# Side-chain requirements of a minibinder against flagellar protein FliS

The chosen site on FliS from Desulfobacterales poses a mixed chemical problem. Its helices expose aromatic and aliphatic side chains, bordered by charged, mostly acidic residues and a short loop. A binder must cover the nonpolar surface without stranding polar groups away from water or a partner.

Target sequence: MPPMGYSEYTRTEEQQTDNKEKILLMLLEGAARFTRFARMGLEKQSLQLKGENISKVLAILTELDCALDRDVGAEFVSSLSDLYRYMMNRLSHANIHNEMEPLEEVERLLITIKEGFEGAAEDIHGKPNVVPKQQTLPKQQPQRGFSMAA

Starting binder, 65 residues: MSRKEEVEAKFNKFLRKQKALMKVIVEVIRRETGGDEEKAEEKIREKEEKFKKAAVKFYKKLLKE

Structure prediction before any mutation:
């Protein structure tokens, strides 16, 4: 067995951490998109389109709630779980009563949460850099999420 | 990056996530209190205090490594 495990092990841990955060952001974005599709279902008077998409959002929120890392901090985890459950309740209400406003609320909350977590990472790279565009930015491939956003 | 800078970076990231979460919580509180500003402000203050205590606890944990 080659002894190169240290370097590969370290890279694997960084890749797993990046994947975990990336998966979280992808789930939040997907949930917001499915909420928008549920709104479109109501606008088109398609209860099937509305219900199918609400079910997808509920599944995502359940996964997010179940995946919370309790070691990060009890109050943070509890607060985030409360928000996920609040949104699930609002989605269930919208599904039963065919109301647009709870869907609009949940979509906005999901976007705000996603952008806030993205902003925490971006503030490290802040606009007031030591030098304006002196170094090559990380060759971060933009997400293929252009279709997900539209 | 030094140990001190690592602790500060992790703490600042945690604070930014708390700030983002608090923004959403404030919106939910204001909706649930139906525009009752006094009740909303009380609940917001309670949550802010809990977040402050959690941030102090998290920082102490980072110092212990």
């Amino acid at each position: 067995m080659p002894p190169m495990g240290y370097s590969e092990y370290t890279r694997t841990e960084e890749q797993q951490t990046d994947n975990k955060e990336k998966i979280l952001l992808m789930l939040l974005e997907g949930a917001a998109r499915f909420t928008r599709f549920a709104r479109m279902g109501l606008e088109k008077q398609s209860l099937q389109l509305k219900g199918e998409n609400i079910s997808k959002v509920l599944a995502i929120l359940t996964e997010l709630d179940c995946a919370l890392d309790r070691d990060v901090g009890a109050e943070f985890v509890s607060s985030l779980s409360d928000l996920y459950r609040y949104m699930m309740n609002r989605l269930s209400h919208a599904n039963i009563h065919n109301e647009m406003e709870p869907l609009e609320e949940v979509e906005r909350l999901l976007i705000t949460i996603k952008e806030g977590f993205e902003g925490a990472a971006e503030d490290i790279h802040g606009k007031p850099n030591v030098v304006p565009k002196q170094q090559t930015l990380p060759k971060q491939q933009p997400q293929r999420g252009f279709s997900m956003a539209a | 990056m030094s140990r001190k800078e690592e602790v500060e970076a992790k703490f600042n990231k945690f604070l930014r996530k708390q700030k983002a979460l608090m923004k959403v919580i404030v919106e939910v509180i204001r909706r649930e209190t139906g525009g009752d500003e006094e009740k909303a402000e009380e609940k917001i203050r309670e949550k802010e205090e809990k977040f402050k205590k959690a941030a102090v606890k998290f920082y102490k944990k980072l110092l212990k490594e």

All structures and outcomes below come from computational modelling and, however plausible, remain untested by experiment.

In the starting design, binder helix 1 lies across target Phe76, Leu80, Leu83 and Ile113, while helix 2 meets target Glu75 and Ser79. Every mutation is in the binder. Each mutant is built on, and compared with, the best design so far, called the incumbent.

## The acidic rim and the helix beginning at target Ala74

The p.Lys13Tyr mutant underperforms in silico. On helix 1, Lys13 forms a salt bridge with target Glu21. Tyrosine instead hydrogen-bonds to that residue and rests against it and target Ala120 and Ile124, and the pose shifts. The added packing apparently does not repay the lost charge pairing, and lysine stays.

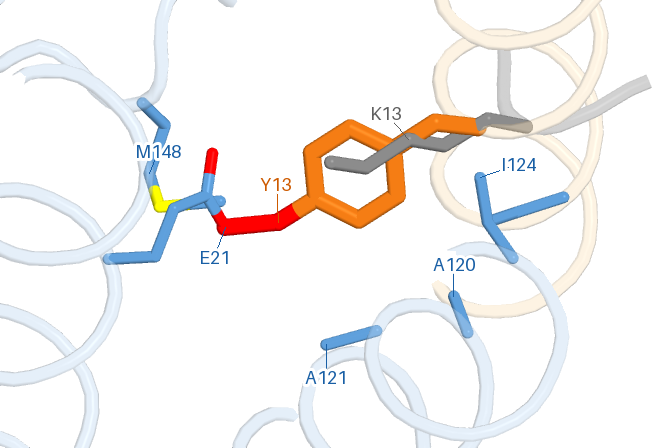
The p.Lys13Tyr mutation near target Glu21, Ala120 and Ile124, with the old side chain in gray, the new one in orange and target residues in blue. These views use one predicted model apiece and draw its polar contacts as dashes; the text goes by what most predictions agree on, which may be fewer bonds.

With p.Ala54Asp, the modelled interface improves greatly. Ala54, on helix 2, only grazes target Glu75. Aspartate sits against target Gly73 and Glu75 and hydrogen-bonds to the backbone of Ala74, Glu75 and Phe76. These residues begin a target helix, whose first turn exposes unpaired amide NH groups, so the carboxylate probably acts as a helix cap. That would explain why an acid suits a spot beside a glutamate. Although binder Leu21 and Ile25 lose contact with target Leu83, this mutant becomes the incumbent.

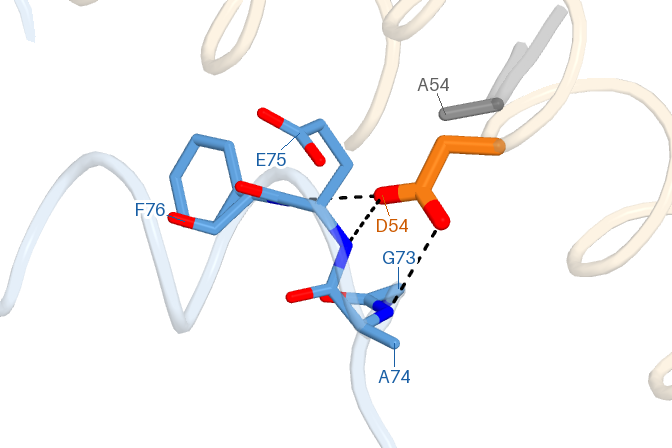
The p.Ala54Asp mutation beside target Gly73, Ala74, Glu75 and Phe76.

## The flanks at target Tyr86 and Glu75

The predicted effect of p.Glu32Gln is neutral. The helix 1 glutamate scarcely reaches target Tyr86, whereas the uncharged glutamine lies against it in a shifted pose. This peripheral contact seems to be worth little, and the incumbent stands.

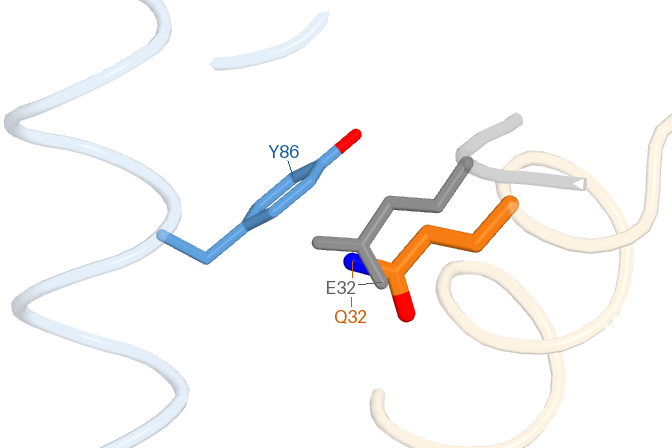
The p.Glu32Gln mutation next to target Tyr86.

The p.Lys50Arg mutant performs much like the incumbent in silico and is not adopted. Both side chains extend from helix 2 to rest on target Glu75, so the exchange preserves both charge and contact.

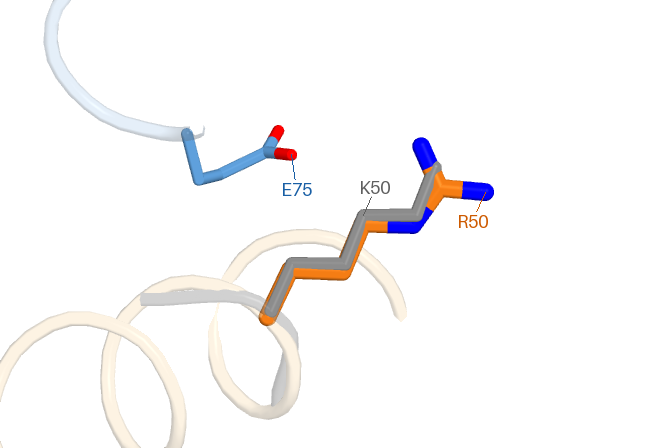
The p.Lys50Arg mutation near target Glu75, with the old binder superposed on the new pose.

Together, p.Glu5Gly, p.Ala9His, p.Asp54Tyr and p.Lys61Arg are computed to be highly unfavorable, leaving no reliable binding pose. Binder Glu5 and Ala9 have no stable target contacts in the incumbent, while Lys61 pairs with target Asp71. Tyrosine at 54 removes the proposed capping carboxylate, a likely cause, although glycine could also destabilize helix 1. The mutant is discarded.

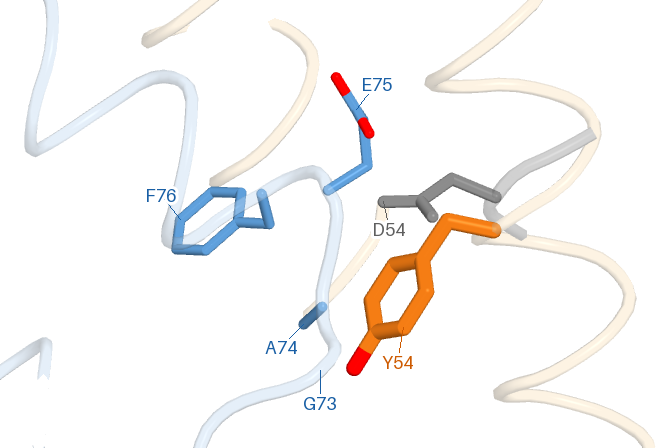
The p.Asp54Tyr mutation beside target Gly73, Ala74, Glu75 and Phe76.

Reversing a charge with p.Glu32Lys leaves the modelled interface about as good as before. Lysine, like glutamine, lies closer against target Tyr86 than glutamate does. Acidic, neutral and basic residues thus fare alike here, and the incumbent is kept.

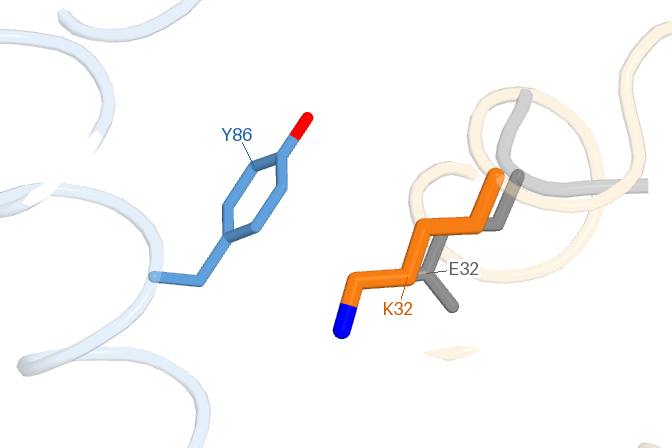
The p.Glu32Lys mutation next to target Tyr86.

## The hydrophobic face and its borders

The p.Leu21Gln mutant is expected to be a much weaker binder. Leu21, midway along helix 1, nestles against target Phe76 and Leu80, and with glutamine the model cannot place the binder with confidence. A polar amide is probably costly to bury here, and leucine's branched shape may matter too. Leucine is retained.

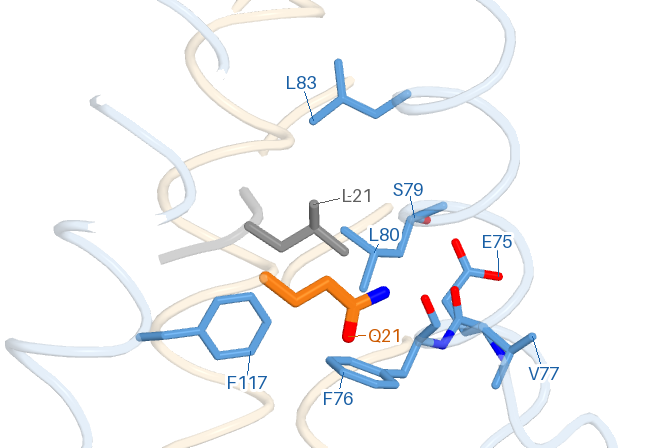
The p.Leu21Gln mutation among target Phe76, Leu80, Leu83 and Phe117.

The modelled interface deteriorates sharply under p.Arg16Glu, p.Leu21Phe, p.Arg31Gln and p.Asp54Glu, and no dependable pose remains. In the incumbent, Arg16 hydrogen-bonds to the backbone of target Ala120 and Asp123, and Arg31 forms salt bridges with target Glu101 and Glu105. Both positive charges disappear, position 21 grows bulkier, and the carboxylate at 54 moves out by a methylene. Any of these could contribute, and none is kept.

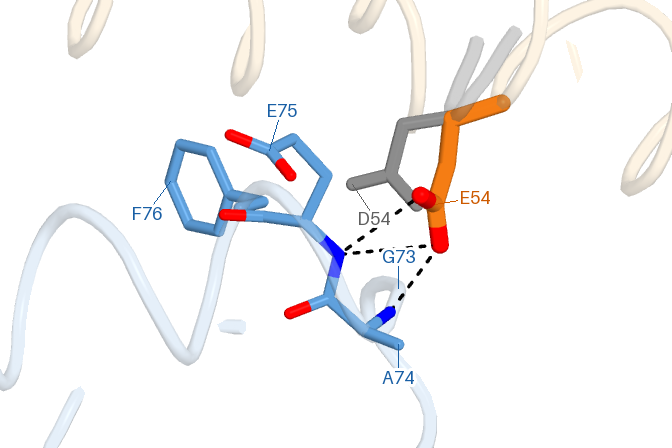
The p.Asp54Glu mutation beside target Gly73, Ala74, Glu75 and Phe76.

For p.Val24Pro, p.Val28Ile, p.Arg31Ile and p.Lys61Glu, the combined predicted effect is strongly negative. In a shifted pose, Pro24 keeps valine's contacts with target Leu83, Thr112 and Ile113 but loses Leu109, while Ile28 still meets target Tyr86 and Leu109. Ile31 gives up the salt bridges to target Glu101 and Glu105, and Glu61 no longer engages target Asp71. Lost charge pairs and a helix strained by proline are both plausible explanations. The incumbent remains.

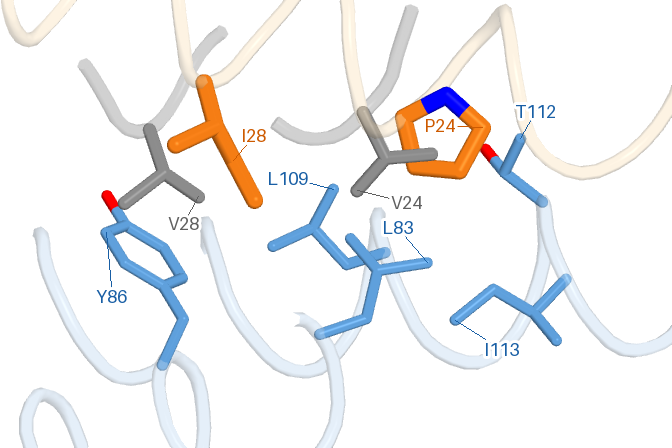
The p.Val24Pro and p.Val28Ile mutations facing target Leu83, Tyr86, Leu109, Thr112 and Ile113.

On its own, p.Phe14Asn is computed to be unfavorable. The phenylalanine on helix 1 covers target Val72, Gly73 and Phe76, whereas asparagine only brushes Val72. The pose shifts, and binder Lys17 loses its packing against target Phe117. A small polar residue apparently cannot replace the ring's broad nonpolar surface, so Phe14 stays.

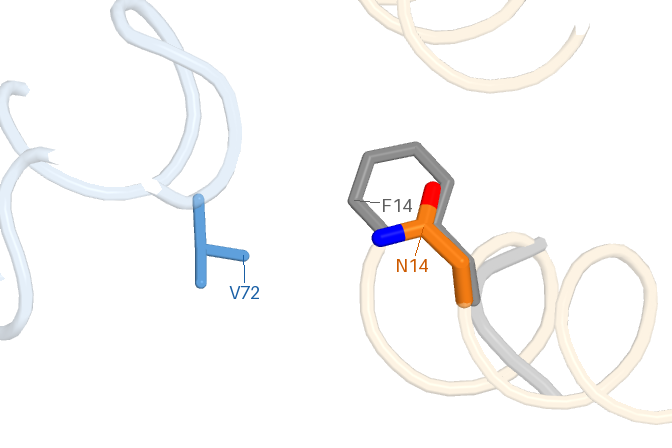
The p.Phe14Asn mutation near target Val72, with the old binder superposed on the new pose.

A mutant carrying p.Phe14Met, p.Arg16Phe, p.Gln18Glu and p.Leu21Tyr underperforms severely in silico and has no trustworthy pose. It removes the ring at 14 and the arginine that bonds to the target backbone. It also puts a charge at 18, where glutamine skims target Phe76, and a bulky phenol where leucine meets target Phe76 and Leu80. These effects cannot be separated, and the set is dropped.

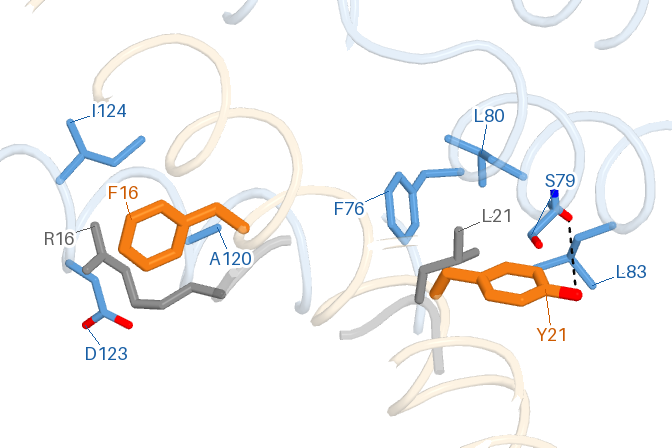
The p.Arg16Phe and p.Leu21Tyr mutations near target Phe76, Leu80, Leu83, Ala120 and Asp123.

Combining p.Phe14Leu, p.Val24Ala, p.Val28Ile and p.Lys47Ala is expected to give a far weaker binder, for which no convincing placement emerges. The smaller residues at 14 and 24 may underfill the surfaces around target Phe76 and Ile113. Alanine at 47, on helix 2, cannot reproduce lysine's salt bridge to target Glu75 or its hydrogen bond to Ser79. The share due to Ile28 is unknown, and the incumbent holds.

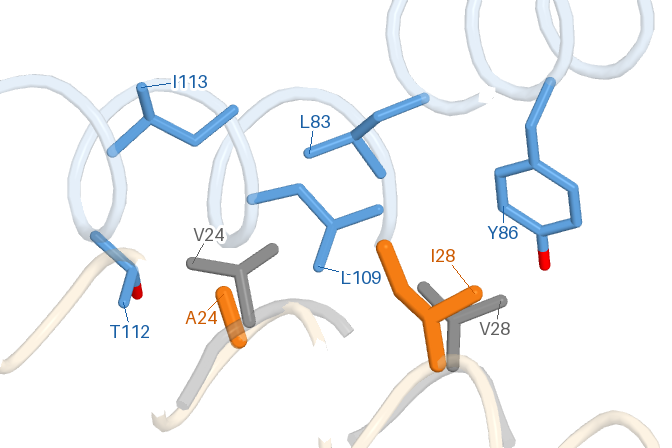
The p.Val24Ala and p.Val28Ile mutations facing target Leu83, Tyr86, Leu109, Thr112 and Ile113, with the mutant superposed on the earlier design's pose.

With p.Leu21Met, p.Val28Ala, p.Lys47His and p.Phe58Tyr, the modelled interface deteriorates drastically, and the binder's position becomes uncertain. Methionine is nonpolar but shaped differently from Leu21, and alanine offers less surface than Val28 to target Tyr86 and Leu109. Histidine lacks the reach and dependable charge of Lys47, while tyrosine adds a hydroxyl to the ring that touches target Val72. No single cause can be assigned, and none is carried forward.

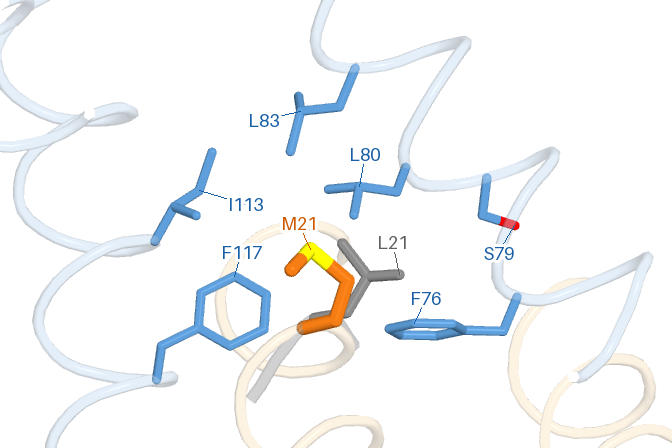
The p.Leu21Met mutation among target Phe76, Leu80, Leu83, Ile113 and Phe117.

The mutant with p.Lys17Met, p.Glu32Gln, p.Phe58Val and p.Lys61Arg outperforms the incumbent in silico and replaces it. Met17 keeps lysine's packing against target Phe76 and Phe117 but gives up a salt bridge to target Glu21. Gln32 rests on target Tyr86, and Val58 trades phenylalanine's contact with target Val72 for a slight touch on Gly73. Arg61 retains the hydrogen bond to the backbone of target Asp71 without the salt bridge, and the pose shifts. An uncharged chain may better suit the aromatic rings beside position 17, but only p.Glu32Gln has been examined alone, with no clear effect. All four are carried forward.

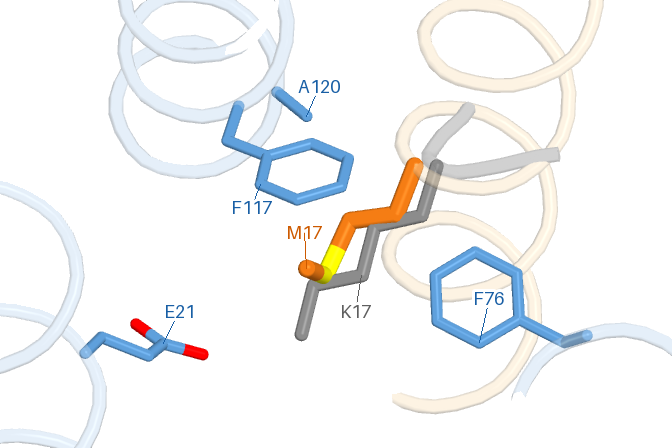
The p.Lys17Met mutation near target Glu21, Phe76, Phe117 and Ala120.

## Binder positions outside the contact surface

Against the new incumbent, p.Thr33Ala is computed to be neutral. Neither residue at this helix 1 position holds a contact with the target, which fits the outcome even though the pose shifts. Threonine is kept.

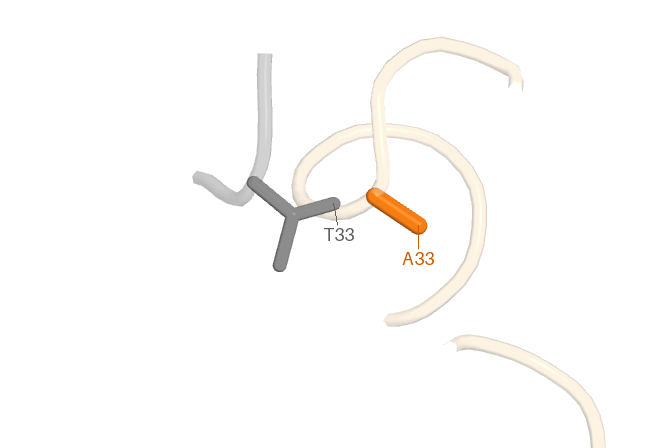
The p.Thr33Ala mutation, with no target residue near enough to be drawn.

The predicted effect of p.Lys57Ala is negligible. The pose moves, but neither lysine nor alanine at this helix 2 position consistently touches the target, so no contact is lost there. The incumbent is unchanged.

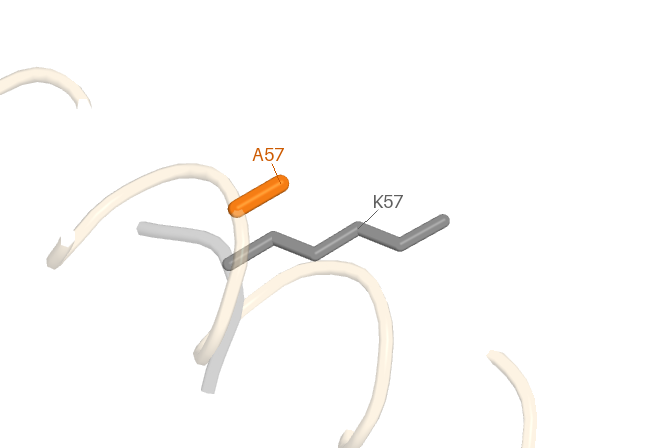
The p.Lys57Ala mutation, with no target residue within drawing range.

## The interface as a whole

The best design carries p.Lys17Met, p.Glu32Gln, p.Ala54Asp, p.Phe58Val and p.Lys61Arg. It far outperforms the starting design in silico, and its interface is predicted with confidence.

Final binder sequence: MSRKEEVEAKFNKFLRMQKALMKVIVEVIRRQTGGDEEKAEEKIREKEEKFKKDAVKVYKRLLKE

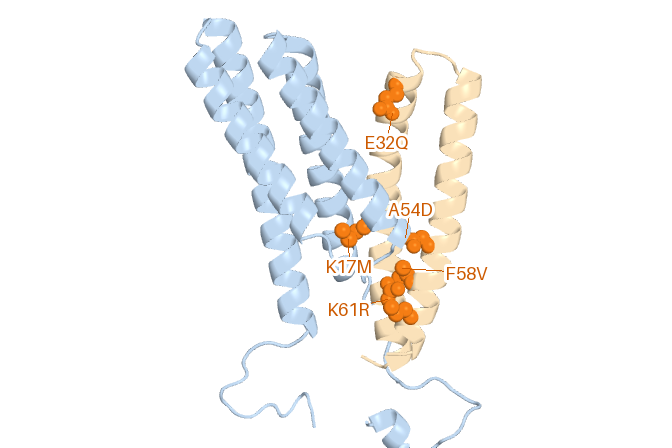
The whole final complex, with the target in pale blue, the binder in pale orange and side chains that differ from the start as orange spheres.

The predictions favor a nonpolar strip on helix 1, with an aromatic ring at 14 against target Val72, Gly73 and Phe76, and leucine at 21 against target Phe76 and Leu80. Met17, Val24 and Val28 extend this strip over target Phe117, Ile113 and Leu109, although their individual contributions are untested. On helix 2, they clearly favor aspartate at 54, bonded to the backbone at the start of the target helix.

At the rim, the models favor lysine over tyrosine at 13, opposite target Glu21. Less directly, they support keeping binder Arg16, Arg31 and Lys47 opposite target Asp123, Glu105 and Glu75. Binder positions 32, 33, 50 and 57 tolerate the substitutions tried. The predictions argue against polar amides at 14 or 21 and, from combined mutants only, against proline at 24, shrinking the nonpolar strip, stripping positive charges from the rim, or replacing Asp54.